The target is a transglutaminase-like superfamily protein from Bacillus.

Target sequence: MLKVRVQVFLLLFYIDYLLDKKGLKETCEWIKTKKRKVTQDSVKPEELYKICEIIQTACNKHFLKDKALCLHQSLVGYYILSKNGYNVNMCVGASKVNFTAHAWIEFQERVINDTPDVKEAHNVLFSI

Starting minibinder sequence: NFNFAEMAKKVILELLKEEGFSEEVLKEIEKHIYKIKEETDDPEEMMEKLMDFIDKILKEQSQ

Folding the sequences together gives this model.
Amino acid sequence: MLKVRVQVFLLLFYIDYLLDKKGLKETCEWIKTKKRKVTQDSVKPEELYKICEIIQTACNKHFLKDKALCLHQSLVGYYILSKNGYNVNMCVGASKVNFTAHAWIEFQERVINDTPDVKEAHNVLFSI
Amino acid sequence: NFNFAEMAKKVILELLKEEGFSEEVLKEIEKHIYKIKEETDDPEEMMEKLMDFIDKILKEQSQ
Repeated sequence: MLKVRVQVFLLLFYIDYLLDKKGLKETCEWIKTKKRKVTQDSVKPEELYKICEIIQTACNKHFLKDKALCLHQSLVGYYILSKNGYNVNMCVGASKVNFTAHAWIEFQERVINDTPDVKEAHNVLFSI
Repeated sequence: NFNFAEMAKKVILELLKEEGFSEEVLKEIEKHIYKIKEETDDPEEMMEKLMDFIDKILKEQSQ
């Protein structure tokens, strides 16, 4: 619990810095270099919901909470889960209704850090 | 220069103080954070070293 809070706080600050200085593409490439070999592919998506709730709670308590929205939270979650051997994808999509951008994490085709509806409600622009 | 070490110090010490770590332990942690800053000027490497250090401390406390 405390370890995840510390990791989230450090990552939010650094990821926000990277987004500002290097942009989304280079930030995603950096995170991909930290991805570890998949060792946790047998767990069910429901087990990851709890981890994602811990990450979201920590992000909501961060002093950058007003800026740390779906993109920051998904990038932080993708970093932590990928580094711990979970085979996750992060998706960025545009709403089918109003074209607003949204980001989320998937594990085994399931959305784990948002409602399931985001997958059907958006056209995926890219995923990592 | 991006002052990642100062922000990381503030965040880490505040969170650990909430968890009840003594002022003496917090001062030792602060000293180690500055040692990491002396080892590297690269924010990415500094963050990685800080996360490894904190993980080690938390594992030692949870024995």

Every structure and binding outcome here is a computational prediction, not an experimental measurement.

The first step substitutes I12F and E44A in the starting binder, the initial reference. I12 grazes target V6 and L10, while E44 hydrogen-bonds to target Y14 and W30 and forms a salt bridge with target K34. The variant scores below the reference and has no reliable pose. Losing the carboxylate or crowding position 12 could be responsible.

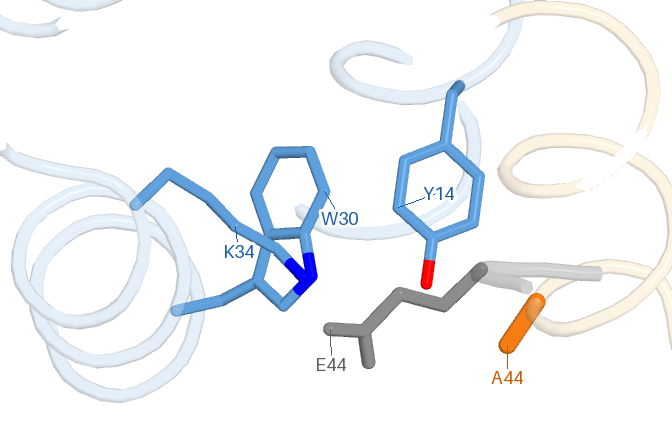
E44A beside target Y14, W30 and K34, with the old side chain gray, the new one orange and target residues blue. The close-ups each come from a single predicted structure, whose polar contacts are dashed; the discussion ignores those that don't recur across predictions.

Next come E44D and E48M, replacing the two glutamates that pair with target K34. The result is about level with the reference, which stays. D44 still hydrogen-bonds to target Y14 and W30, and M48 rests against K34. Both salt bridges are gone, suggesting that they are dispensable when these other contacts are present.

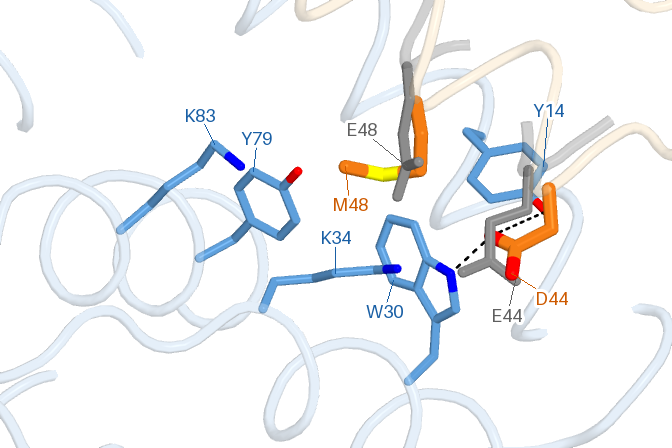
E44D and E48M with target Y14, W30 and K34.

I12L reshapes the side chain skimming target V6 and L10, and E48S removes a partner of target K34. This pair scores much like the reference and is left behind. L12 settles against target V6, while S48 makes no lasting contact, again suggesting that the bridge from position 48 matters little.

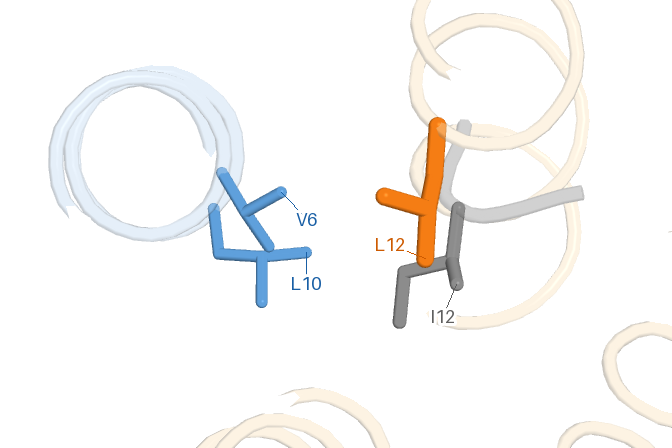
I12L near target V6 and L10.

The following step combines F4L, at a ring lying against target F13 and Y14, with L15F, at a leucine touching target R5, V6 and F9. It roughly ties, so the reference stands. L4 loses steady contact, whereas F15 keeps the leucine's partners. New packing by binder F21 and L50 may offset the loss.

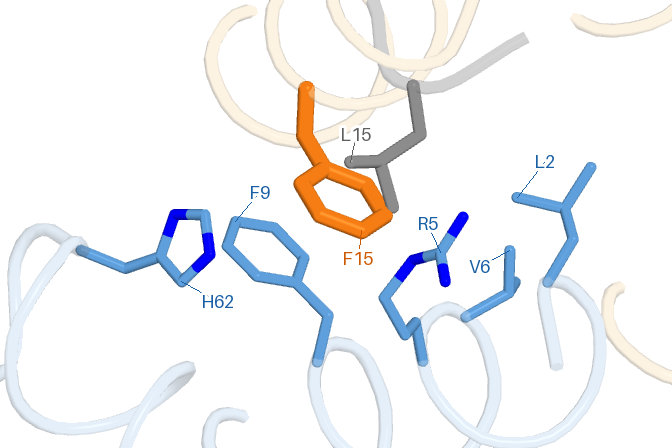
L15F among target L2, R5, V6, F9 and H62.

E18M and E19I make two glutamates in the binder's first helix hydrophobic. E18 forms a salt bridge with target R5, and E19 touches target L2. Scoring below the reference, the variant cannot be placed with confidence. The positively charged R5 may need an acidic neighbor.

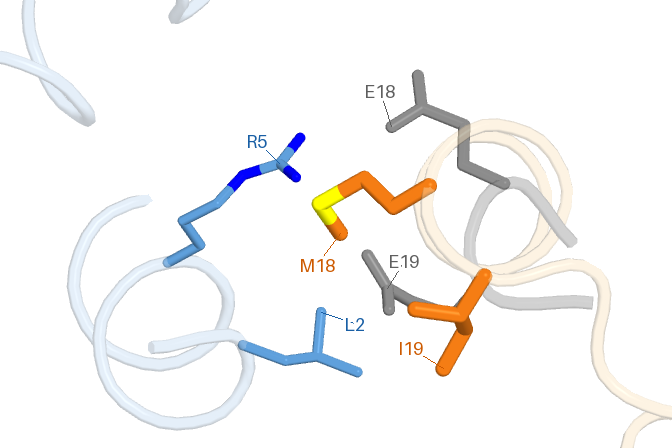
E18M and E19I near target L2 and R5, with the variant overlaid on the earlier pose.

L15M changes the leucine against target R5, V6 and F9, while D55P replaces the aspartate paired with target K3. The outcome is essentially unchanged, and neither is kept. M15 touches target L2, R5 and V6, and P55 meets K3 without a salt bridge. Proline usually disrupts helices, but may cost less this near the chain's end.

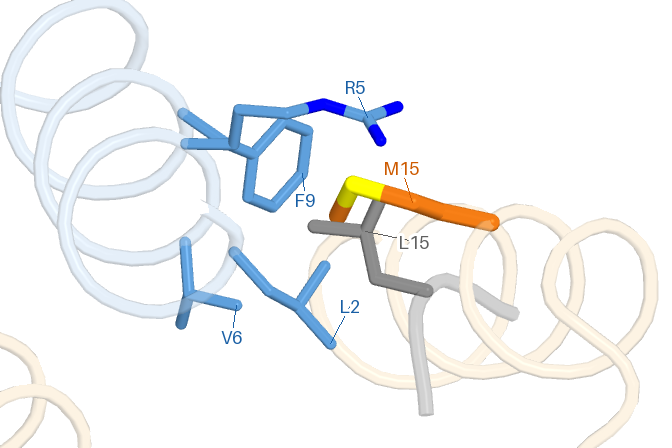
L15M with target L2, R5, V6 and F9.

The next substitutions are F2E, at a loop residue resting on target F13 and Y17, and L16Y, at a contact with target L2. Together they score below the reference. E2 has no stable partner, Y16 still meets target L2, and binder P43 and M47 lose contact with target Y14 and W30, respectively. Thinner coverage of these aromatics may explain the drop.

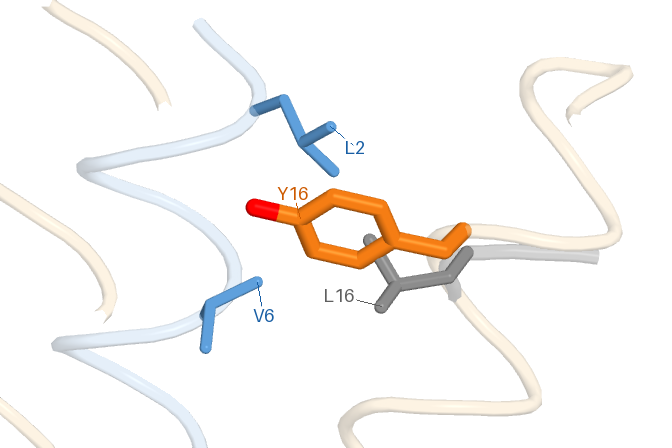
L16Y beside target L2 and V6.

F2L replaces the same ring on target F13 and Y17, this time alongside L50I, where the leucine only brushes target L10. The design scores above the reference and takes its place. I50 now packs against target L10, and binder V11 and F21 gain contacts with target F13 and L2, respectively. Binder L2 makes no steady contact, so closer packing along the helices is a plausible cause, though neither substitution is tested alone.

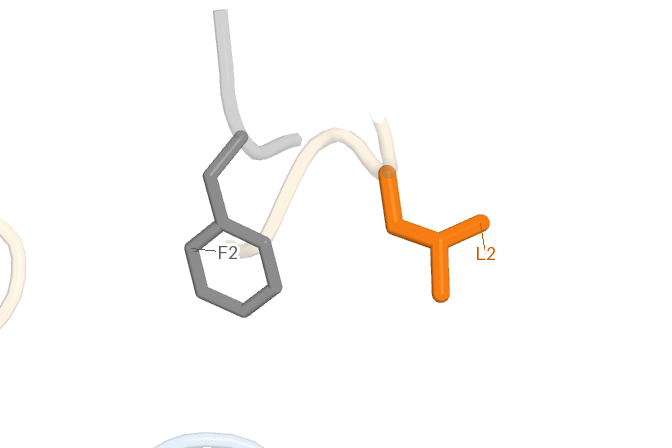
F2L, with the old binder overlaid on the new pose and no target residue close enough to draw.

M7F and L15F put rings where M7 touches target F13 and L15 touches target L2, R5, V6 and F9. This step scores far below the reference, and no dependable pose emerges. Since L15F was tolerated in an earlier combination, crowding at position 7 is the likelier cause, although the rings may be troublesome only together.

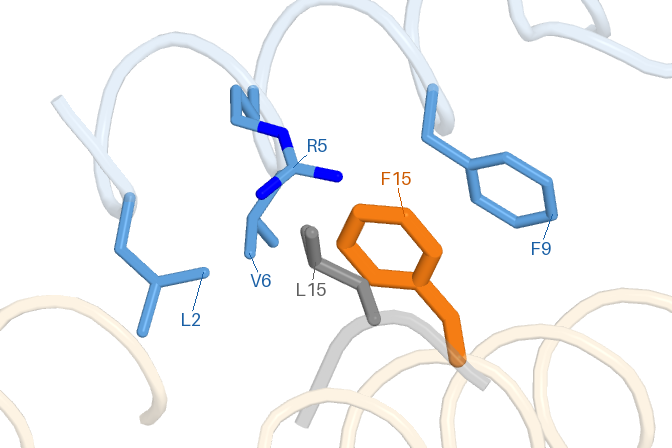
L15F near target L2, R5, V6 and F9.

In the binder's third helix, M47F alters a contact with target L10, L11, Y14 and W30, and I54A trims one with target V6. The variant scores about even and is not adopted. F47 retains all those partners except L10, while A54 hardly reaches the target. Binder L58 now touches target V6, perhaps compensating.

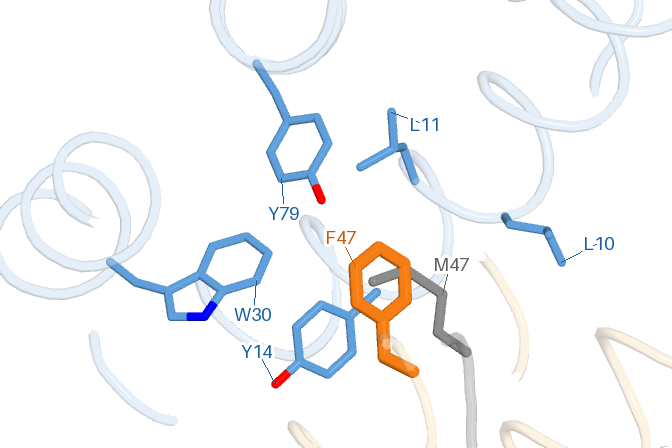
M47F among target L10, L11, Y14, W30 and Y79.

F21Y adds a hydroxyl to a loop ring against target L2, and P43L replaces a proline against target Y14 and Y17. The pair scores above the reference, and both carry forward. L43 keeps the two tyrosine contacts, Y21 only skims target L2, and binder E18 regains its bridge to target R5. Leucine may fit the rings or the helix better, but the contacts do not single out a cause.

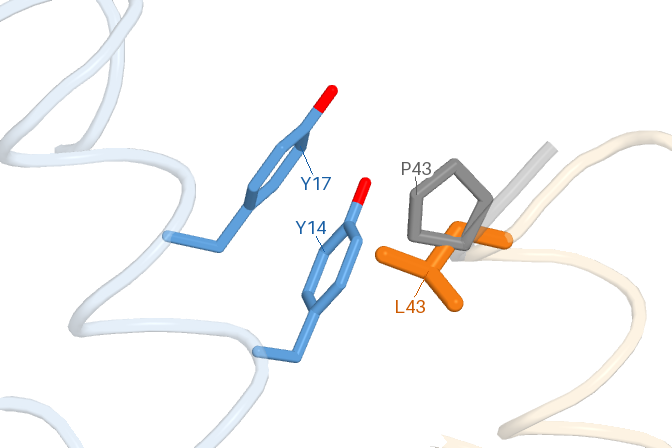
P43L beside target Y14 and Y17.

E44V and D55W then replace two acids: E44 touches target Y14, hydrogen-bonds to W30 and pairs with K34, while D55 pairs with target K3. The design scores far below the reference and lacks a trustworthy pose. Each salt bridge has been lost before without evident harm, so the missing W30 hydrogen bond or the bulk of tryptophan may matter more.

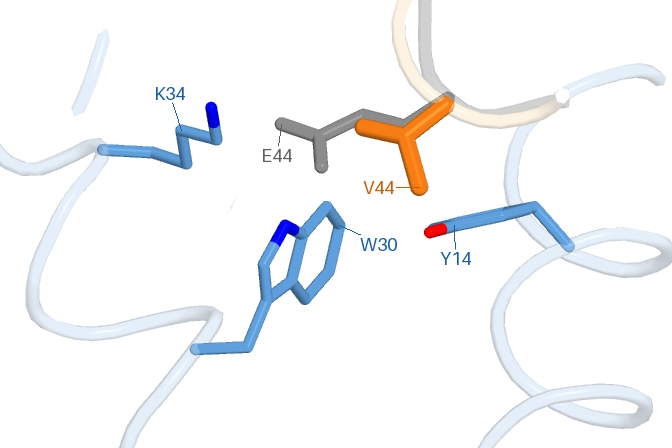
E44V near target Y14, W30 and K34, with the variant overlaid on the earlier pose.

Another step joins F4Y, at the ring on target L10 and F13, with M51D, at a methionine touching target Q7, L11 and Y79. It scores below the reference. Y4 nevertheless hydrogen-bonds to the backbone of target L10, and D51 gains a salt bridge to target K3 and a hydrogen bond to target Q7. Stripping water from a charge beside the target's leucines may cost more than these bonds return.

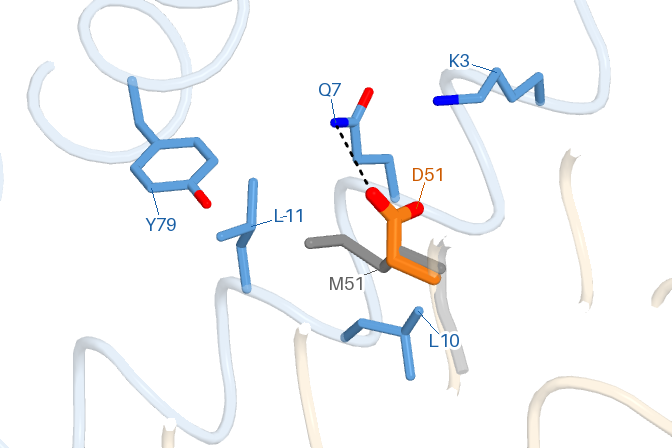
M51D among target K3, Q7, L10, L11 and Y79.

I12T changes the isoleucine against target V6, and E19Y changes a glutamate that now both touches target L2 and pairs with target R5. Here the variant scores far below the reference. T12 scarcely reaches V6, and Y19 keeps the L2 contact without the bridge. Weaker hydrophobic packing and lost charge pairing could both contribute.

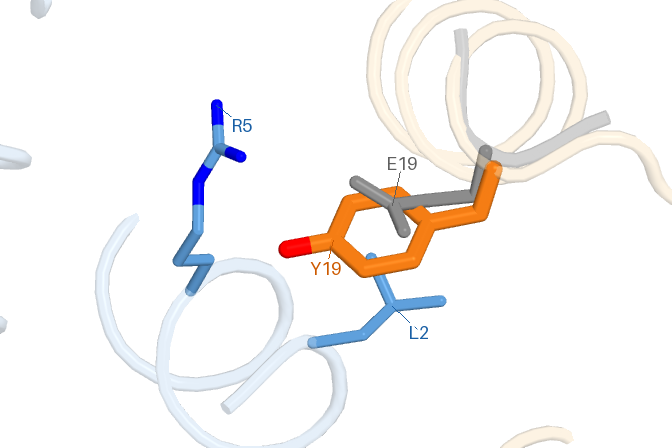
E19Y beside target L2 and R5.

M7Q makes a contact with target F13 and F63 polar, while L58I reshapes one with target L2 and K3. The result scores above the reference and replaces it. Binder Q7 retains F13, and I58 retains both partners. The benefit may be indirect, since binder F4 and V11 gain packing on target Y14 and F13, respectively, and binder E18 gains a bridge to target K61.

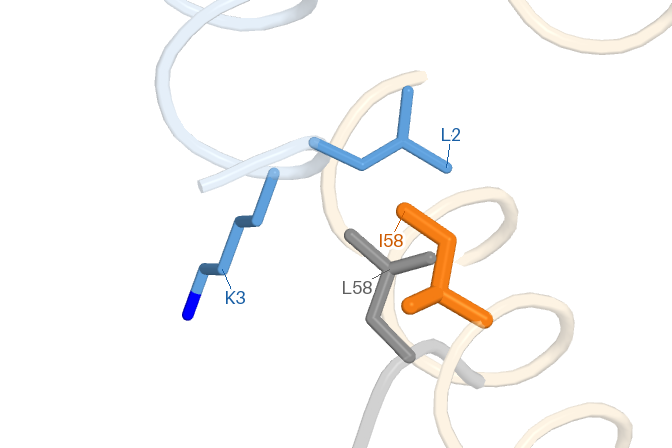
L58I with target L2 and K3.

Now L2Y changes a binder loop residue with no steady contact, and F4Y changes the ring against target F13 and Y14. Scoring above the reference, this design becomes the new one. Y2 remains unengaged, but Y4 hydrogen-bonds to the backbone of target L10 and packs against L10, F13 and Y14. That favors Y4 as the explanation without isolating it, and suggests that M51D was the liability when F4Y appeared earlier.

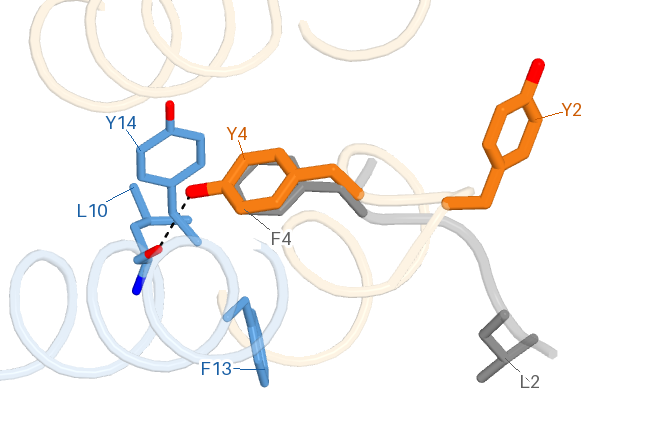
F4Y and L2Y with target L10, F13 and Y14.

Y4F removes the hydroxyl bonded to target L10, while L16F enlarges a contact with target L2. The combination scores below the reference. F4 loses the hydrogen bond and its contact with target Y14, and F16 stays on target L2. This fits a useful role for the hydroxyl, though the extra bulk at position 16 may also count.

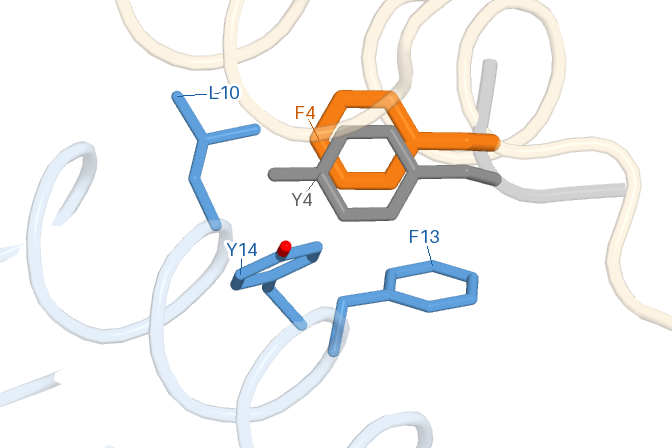
Y4F beside target L10, F13 and Y14.

Y4F is then paired with V11A, which shortens a side chain lying against target F9 and F13. This variant also scores below the reference. F4 and A11 keep their packing partners, but the bond to the target backbone is absent. Its loss in both reversions strengthens the case for tyrosine, although alanine also offers less surface.

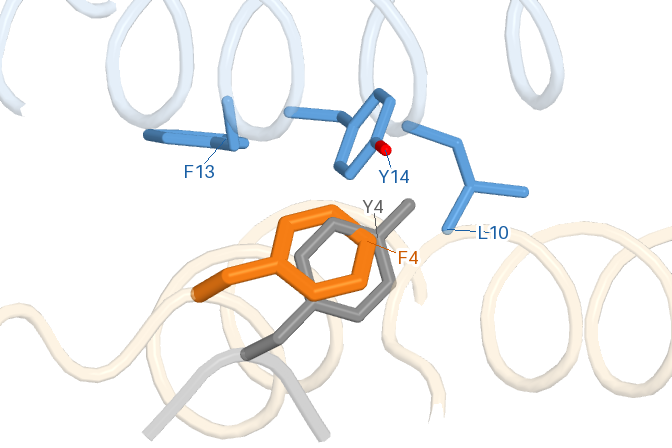
Y4F with target L10, F13 and Y14.

E14Y replaces a binder residue that just brushes target H62, and M47W replaces the methionine against target L10, L11 and Y14. The pair scores far below the reference. Binder Y14 finds no steady partner, while W47 leaves target Y14 and touches target Q7, L10, L11 and Y79. Binder Y4, I12 and I50 all lose packing contacts, suggesting that the large indole disturbs the surrounding fit.

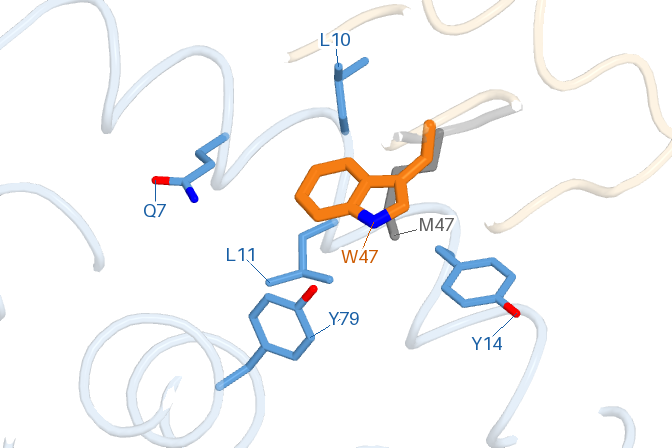
M47W among target Q7, L10, L11, Y14 and Y79.

The best design is the reference established by L2Y and F4Y. Relative to the start, it carries F2Y, F4Y, M7Q, F21Y, P43L, L50I and L58I. It scores far above the starting binder, and its predicted interface is confident.

Final sequence: NYNYAEQAKKVILELLKEEGYSEEVLKEIEKHIYKIKEETDDLEEMMEKIMDFIDKIIKEQSQ

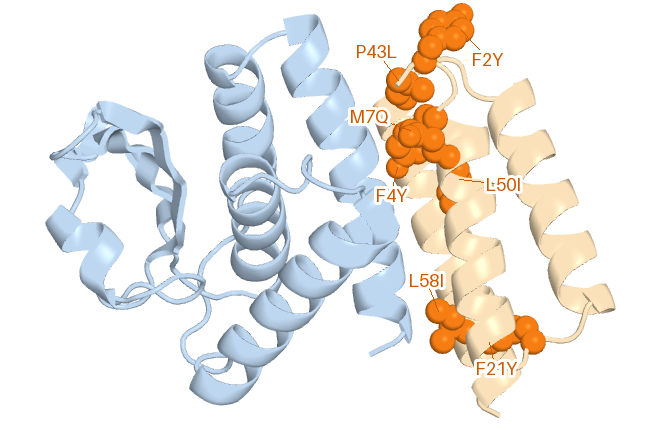
The final complex, with the target pale blue, the binder pale orange and side chains that differ from the start as orange spheres.

The predictions favor a binder whose first and third helices lay a hydrophobic face over the target's N-terminal helix. Medium-sized nonpolar side chains carry the center: binder V11, I12, L15, M47, I50, M51 and I54 together cover target V6, F9, L10, L11 and their neighbors. Binder L16 and I58 meet target L2 at one end, and binder L43 meets target Y14 and Y17 at the other. Tyrosine appears preferable at binder position 4, where it combines aromatic packing with a hydrogen bond to the target backbone.

Around this patch, the predictions favor an acid at binder position 44 that can hydrogen-bond to target W30, and glutamates at 18 and 19 near target R5. The salt bridges from binder positions 48 and 55 seem more expendable. The binder changes to avoid, each inferred from paired substitutions, are a charge at 51, threonine or phenylalanine at 12, nonpolar residues at 44, removal of the acid at 19, aromatic rings at 7 or 16, and tryptophan at 47 or 55.